The target is FlgN protein from Planctomycetales; the sequence shown may be one domain of it.

Target sequence: METEVLASLIEKKFEVLSLLRQLARAQVNIVHDGDTTRLMKLLATKQNLLNQLKQLEQQLDPFRDQDPDSRRWRSQECREQARDMATRCESLLSEIMLIEKQCEGELILRRDTAATRLQGIHSVTQATDAYLSDGPVHSQLDLSSDR

Starting binder sequence: MSEEKEEIKKVIKELASGFDPETGEKIIKVFLELVEENPEFSKALLEIIKEGEKLGPESIMFLILLEFQEFINDLLIKYVSKEFEEEEEEEEE

Every structure and every effect on binding described here is computed, and none of it has been checked in the lab.

## Trial 1: T23->A/L66->V

This design is expected to help, and it becomes the running best. Binder residue 23 sits on helix 2 against target K41, and alanine keeps that contact with a smaller side chain. Binder residue 66, on helix 4, rests on target L107 and R111 both before and after. The binder also settles into a slightly different pose, in which binder E83 forms a salt bridge with target K13 and no longer sits near the acidic D61. That relief of like charge may contribute, but the two mutations arrive together and neither can be credited alone.

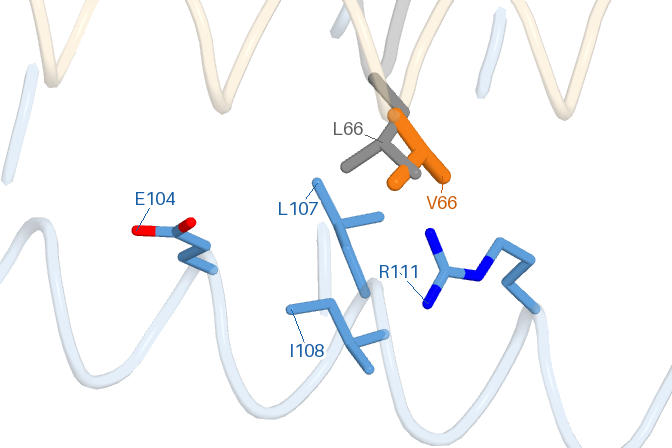
Close-up of L66->V, with the old side chain gray, the new one orange and target residues E104, L107, I108 and R111 blue. Throughout, dashed lines are the polar contacts of just the one model drawn; the text counts only contacts that most of the models share.

## Trial 2: D20->N/E58->K/N73->Y

The modelled interaction gets much weaker, so the running best stays. In that design, D20, in the loop before helix 2, makes a salt bridge with target K41. E58, on helix 4, has no steady partner, and N73, further along the same helix, only grazes target E100 and E104. The variant's complex is not modelled with confidence, so its new contacts cannot be read. Asparagine has no charge to offer K41, which probably costs something, though the other two mutations may matter as much.

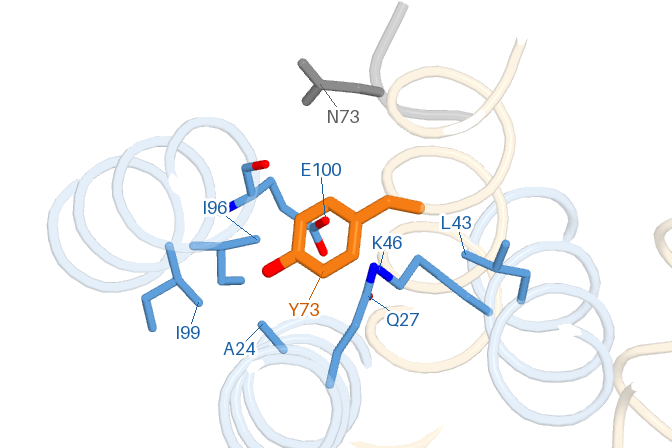
Close-up of N73->Y, laid onto the earlier design's pose, with target residues A24, Q27, L43, K46, I96, I99 and E100.

## Trial 3: V66->L/I77->E

This design scores below the running best, which is kept. Returning binder residue 66 to leucine holds target L107 and R111 and adds I108. On the same helix, residue 77 still lies against target M97, now as glutamate. Placing a charge against that greasy methionine is a likely cost. The pose also moves, and binder L15 and F31 both lose target M40. The pair does not show which mutation does the harm.

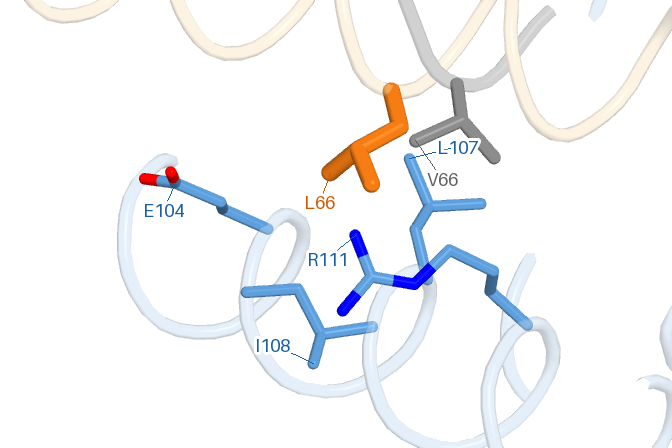
Close-up of V66->L, with target residues E104, L107, I108 and R111.

## Trial 4: L65->F

This single mutation is predicted to weaken binding, and the running best is unchanged. L65 lies mid-helix 4 against target T36, L39 and M40. Phenylalanine keeps all three and reaches L43 and L107 as well, so the loss is not for want of contact at this position. The larger ring probably crowds the site: the pose shifts, binder L15 comes away from target M40, and F19 trades T37 and K41 for T36.

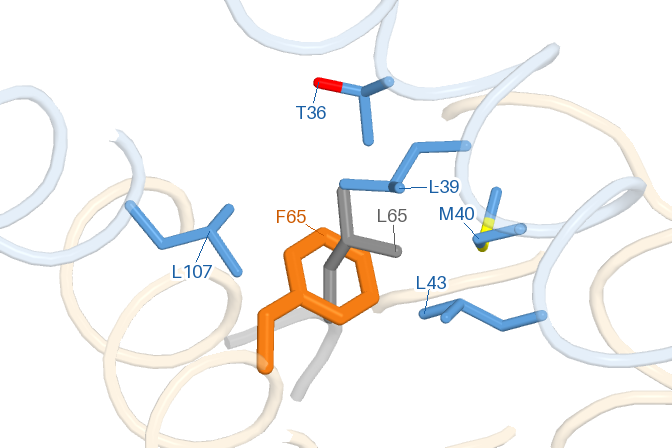
Close-up of L65->F, with target residues T36, L39, M40, L43 and L107.

## Trial 5: L65->P/Y79->F

Binding is expected to suffer badly, and the running best stands. Residue 65 is the same mid-helix position, while Y79 lies near the end of helix 4 against target L50 and K54. No reliable complex emerges for the variant, so there are no new contacts to compare. Proline tends to break helices, which makes it the likelier culprit, but the design does not separate it from the loss of the tyrosine hydroxyl.

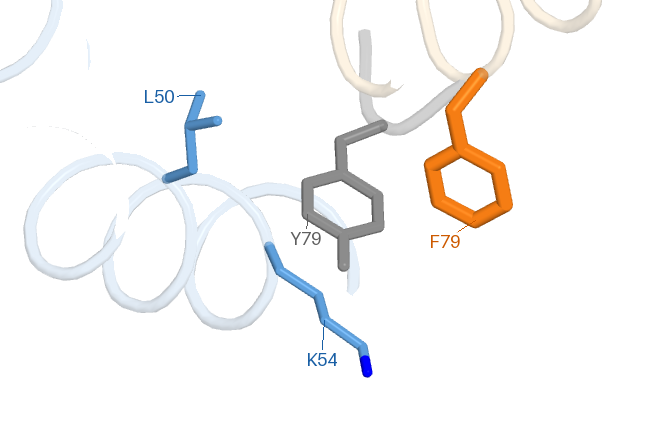
Close-up of Y79->F, laid onto the earlier design's pose, with target residues L50 and K54.

## Trial 6: L34->H

This one mutation is expected to hurt severely, leaving the running best in place. L34 sits on helix 2, where its greasy side chain covers target Q47. With histidine, the model no longer places the binder confidently. Histidine is more polar and probably a poorer fit there, yet one lost contact hardly accounts for so large a drop.

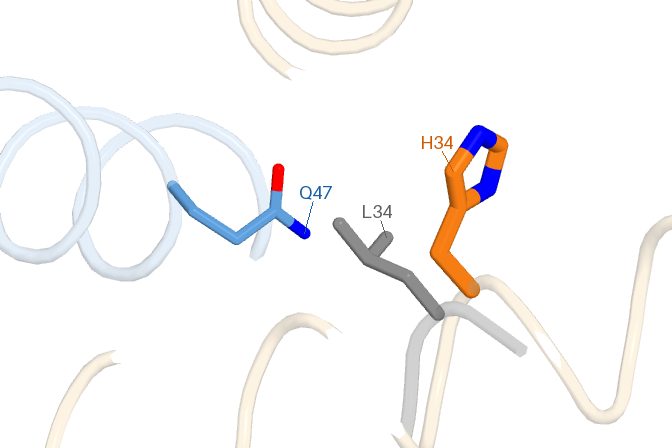
Close-up of L34->H, laid onto the earlier design's pose, with target residue Q47.

## Trial 7: L34->F/L76->T/I77->T

The modelled interface deteriorates sharply, and the running best carries on. Residue 34 becomes bulkier but stays greasy. On helix 4, L76 packs against target L50, L93 and M97, and I77 against M97; both become small, partly polar threonines. The variant's pose is too uncertain to give contacts. Thinning out the greasy surface facing M97 is a plausible cause, but three mutations share the result.

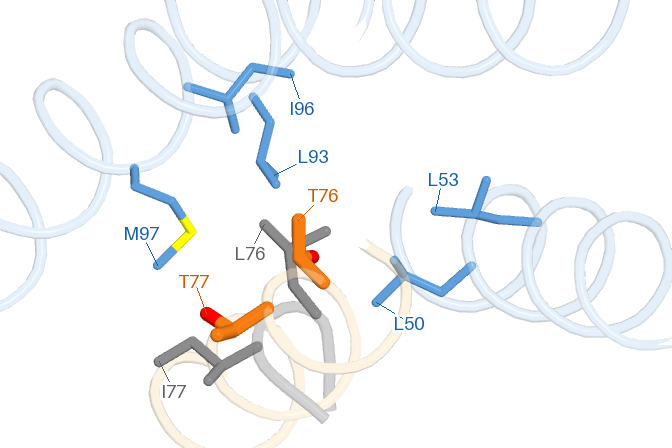
Close-up of L76->T and I77->T, with target residues L50, L53, L93, I96 and M97.

## Trial 8: E4->S/N73->D/Y79->F

This design scores far below the running best, which remains. E4, on helix 1, touches nothing steadily on the target before or after. F79 exchanges target L50 for L53 and E57 while holding K54. D73 brings a negative charge up to target E100 and E104, both negative themselves, and that repulsion is the likeliest problem. The pose shifts too, with binder L15 and F31 losing M40. No single mutation is isolated.

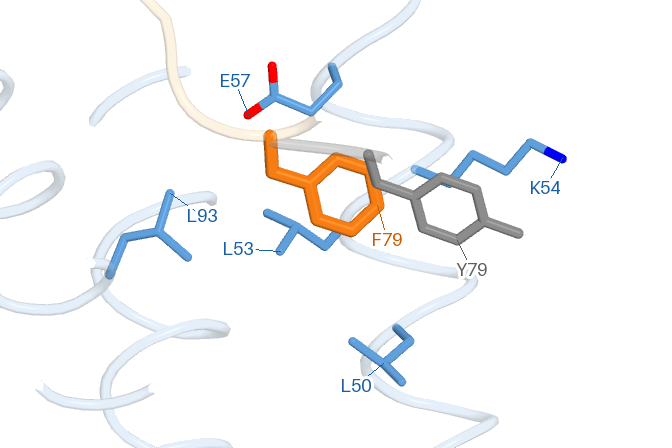
Close-up of Y79->F, with target residues L50, L53, K54, E57 and L93.

## Trial 9: E6->K/L55->H/V80->G

The modelled interaction gets stronger, and this design is the new running best. The contacts do not say why. K6, on helix 1, has no steady target partner, as before. On helix 3, H55 gives up the packing of L55 on target L118 and H122. At the end of helix 4, G80 only grazes L93, where valine packed. Elsewhere, the side chain of binder N73 gains a hydrogen bond to the backbone of target E100, while E83 loses its salt bridge with K13. Credit belongs to the trio.

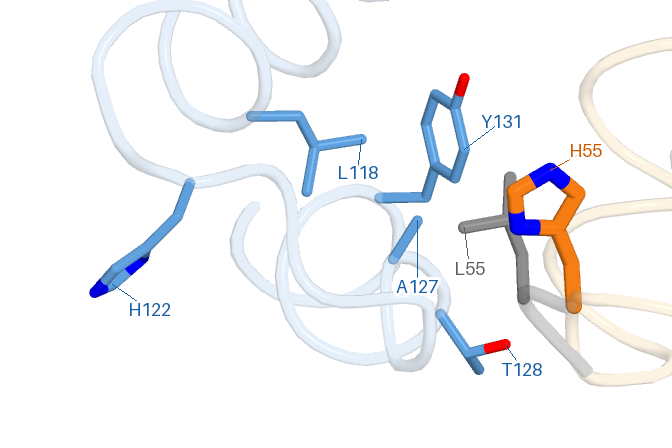
Close-up of L55->H, with target residues L118, H122, A127, T128 and Y131.

## Trial 10: L34->Q

This mutation is predicted to weaken binding greatly, so the running best is kept. It is the helix 2 position opposite target Q47 again, now carrying an uncharged polar side chain. Once more the binder is not placed with confidence. Glutamine could in principle hydrogen-bond to Q47, but the prediction suggests that a greasy side chain matters more here. The contacts alone do not explain the size of the effect.

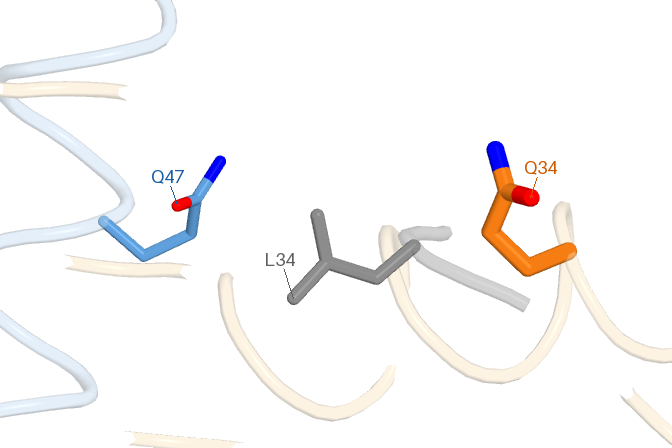
Close-up of L34->Q, laid onto the earlier design's pose, with target residue Q47.

## Trial 11: F19->Y/F62->Y

This design is expected to hurt, and the running best holds. Y19, in the loop before helix 2, keeps target T37, M40 and K41. Y62, early on helix 4, keeps L107, R110 and R111 and adds T36. The rings therefore stay put, and the added hydroxyls may simply sit poorly in greasy surroundings. Binder N73 also loses its hydrogen bond to the E100 backbone. The two tyrosines are not tested apart.

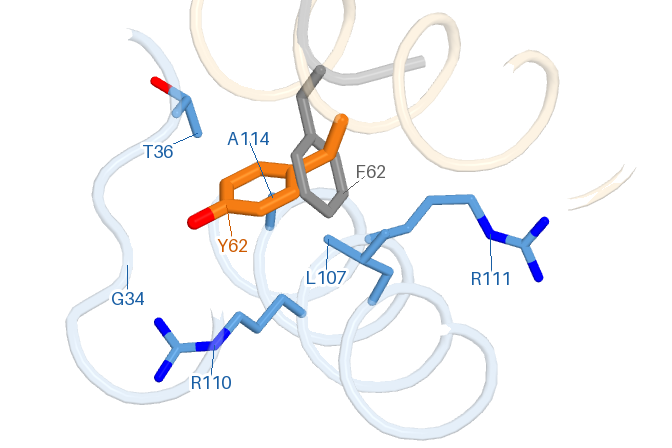
Close-up of F62->Y, with target residues G34, T36, L107, R110, R111 and A114.

## Trial 12: L75->Q

This mutation is predicted to strengthen binding, and it is carried forward as the running best. On helix 4, L75 only grazes target Q47 and L50. Glutamine hydrogen-bonds to Q47 and packs on L50, at the cost of a contact between binder Y79 and target L53. A polar side chain probably suits a polar partner that leucine could not satisfy, and because the mutation stands alone, the gain is its own.

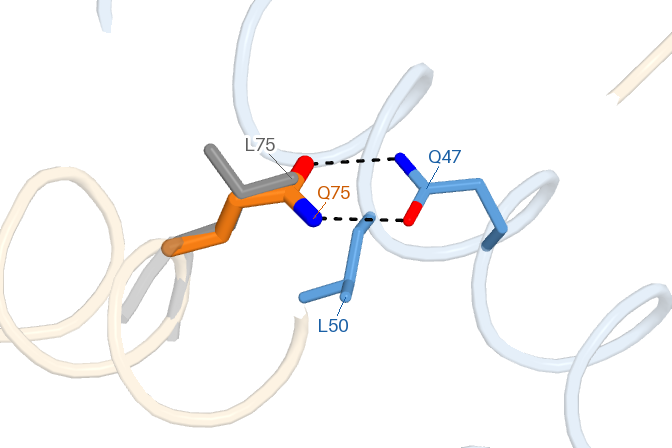
Close-up of L75->Q, with target residues Q47 and L50.

## Trial 13: E93->V

The modelled interaction is essentially unchanged, so the running best stays. Residue 93 is the last in the binder's acidic tail and touches nothing steadily on the target, as glutamate or as valine. Small shifts elsewhere, such as binder V66 leaving target R111 and Y79 regaining L53, make no clear difference.

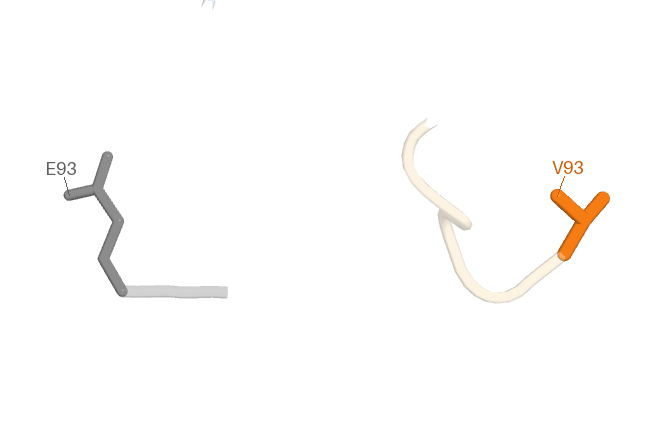
Close-up of E93->V, with the old binder laid onto the new pose and no target residue close enough to be drawn.

## Trial 14: E83->M/E93->V

This design scores level with the running best and does not replace it. E83, in the loop after helix 4, makes a hydrogen bond to target R64 through its backbone. M83 only brushes R64 and E90. V93 again has no steady partner. Since the bond at 83 never involved the glutamate side chain, a modest effect is unsurprising.

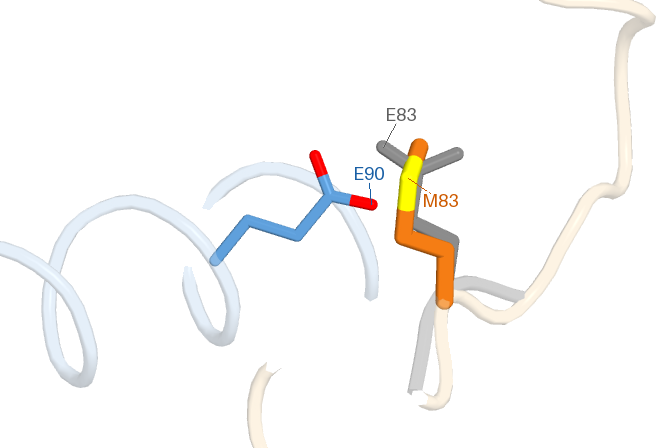
Close-up of E83->M, with target residue E90.

## Trial 15: H55->N/F84->A/E91->P

Predicted binding barely moves, and the running best remains. N55 grazes target L118, where H55 packs. F84, in the loop after helix 4, packs on target L6, I10, F63, R64 and R71, and alanine loses them all. P91, in the tail, drops a faint touch on R79. The pose adjusts, and binder E83 regains a salt bridge with target K13. That attraction may offset part of the loss at 84, though the model cannot confirm it.

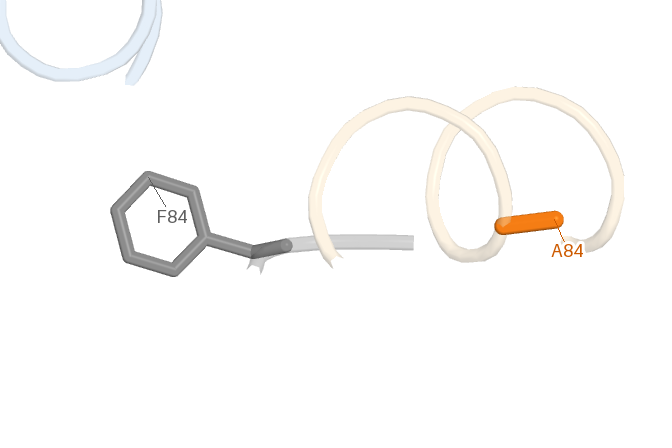
Close-up of F84->A, with the old binder laid onto the new pose and no target residue close enough to be drawn.

## Trial 16: E92->L

No real change is expected from this mutation, and the running best stays as it is. Residue 92 lies in the tail, clear of the target with either side chain. The one noted difference is distant: binder V66 no longer packs on target R111.

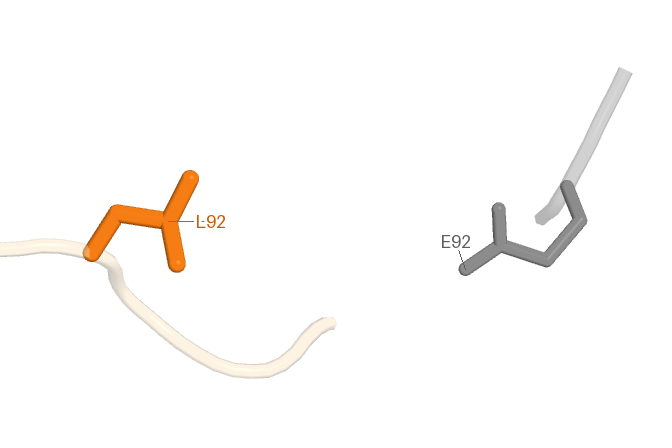
Close-up of E92->L, with the old binder laid onto the new pose and no target residue close enough to be drawn.

## Trial 17: E83->L/E90->F

This design comes out about even with the running best, which is retained. L83 packs on target L6, I10, L60 and R64, and its backbone now hydrogen-bonds to R71 instead of R64. F90, in the tail, finds no steady partner. Meanwhile binder K82 loses its salt bridge with target D61, so the new greasy contacts may be paid for by a lost charge pair.

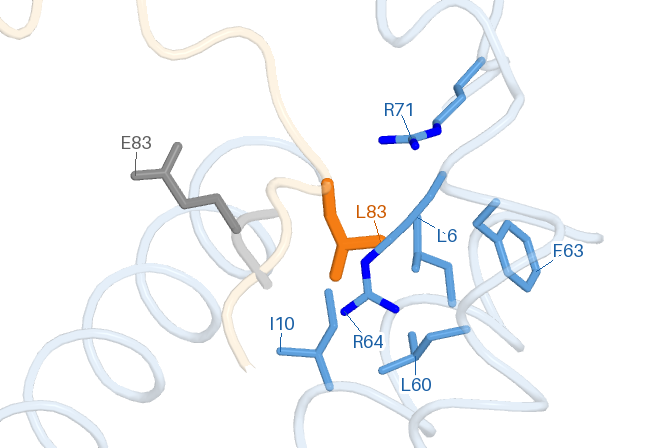
Close-up of E83->L, with the old binder laid onto the new pose and target residues L6, I10, L60, F63, R64 and R71.

## Trial 18: F19->L/E33->P/L65->I

The modelled interface deteriorates, and the running best is not replaced. L19 holds target T37 but loses M40 and K41, probably because it is smaller than phenylalanine and lacks the flat ring. P33, on helix 2, gives up a faint touch on N51. I65 keeps T36, L39 and M40 and adds L43 and L107. The shares of the three mutations cannot be separated.

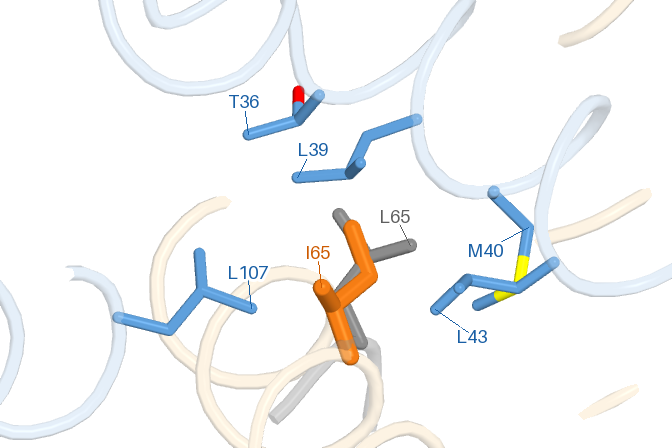
Close-up of L65->I, with target residues T36, L39, M40, L43 and L107.

## The best design

The best design is the one reached in trial 12. It carries E6->K/T23->A/L55->H/L66->V/L75->Q/V80->G and is predicted to bind far better than the starting design.

Final binder sequence: MSEEKKEIKKVIKELASGFDPEAGEKIIKVFLELVEENPEFSKALLEIIKEGEKHGPESIMFLILVEFQEFINDQLIKYGSKEFEEEEEEEEE

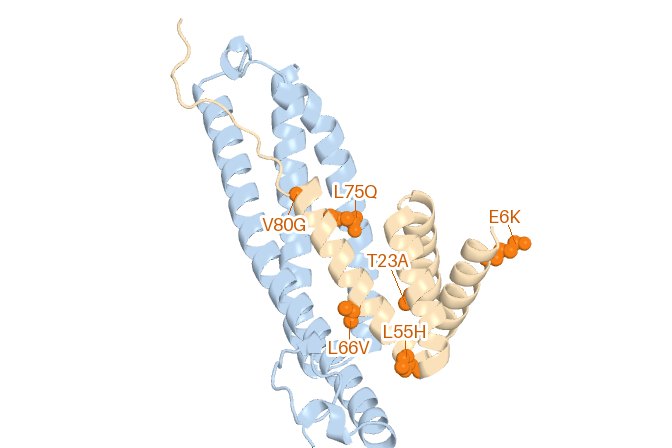
The whole final complex, with the target pale blue, the binder pale orange and the side chains that differ from the start shown as orange spheres.

## What this target wants from a binder

The predictions favor a greasy core built from binder helices 2 and 4 around target M40, Q47 and L107. Position 65 should stay leucine: phenylalanine alone is expected to hurt, and designs with proline or isoleucine also fall short, even though the aromatic and the isoleucine touch more of the target. Position 34 also calls for leucine. Histidine and glutamine each do severe predicted harm alone, and phenylalanine fails in company.

Phenylalanine looks best at 19 and 62, though the alternatives were only tried in combinations. The same doubt covers valine at 66, which is in the better design both times it is compared with leucine, and the greasy residues at 76 and 77, where polar or charged replacements appear only in losing groups.

Polar side chains pay where they have a partner. Glutamine at 75, facing target Q47, is the clearest case. Asparagine at 73 can hydrogen-bond near target E100 and E104, where an added acid is best avoided. An acid at 20 suits target K41, and tyrosine at 79 is the safer choice, but neither is isolated.

The loop and tail after helix 4 are more forgiving. Changes at 83, 84 and 90 to 93 leave predicted binding about level, although only 92 and 93 are tested alone. Effort is better spent on the helices, avoiding proline within them, extra bulk at 65 and polar groups at 34.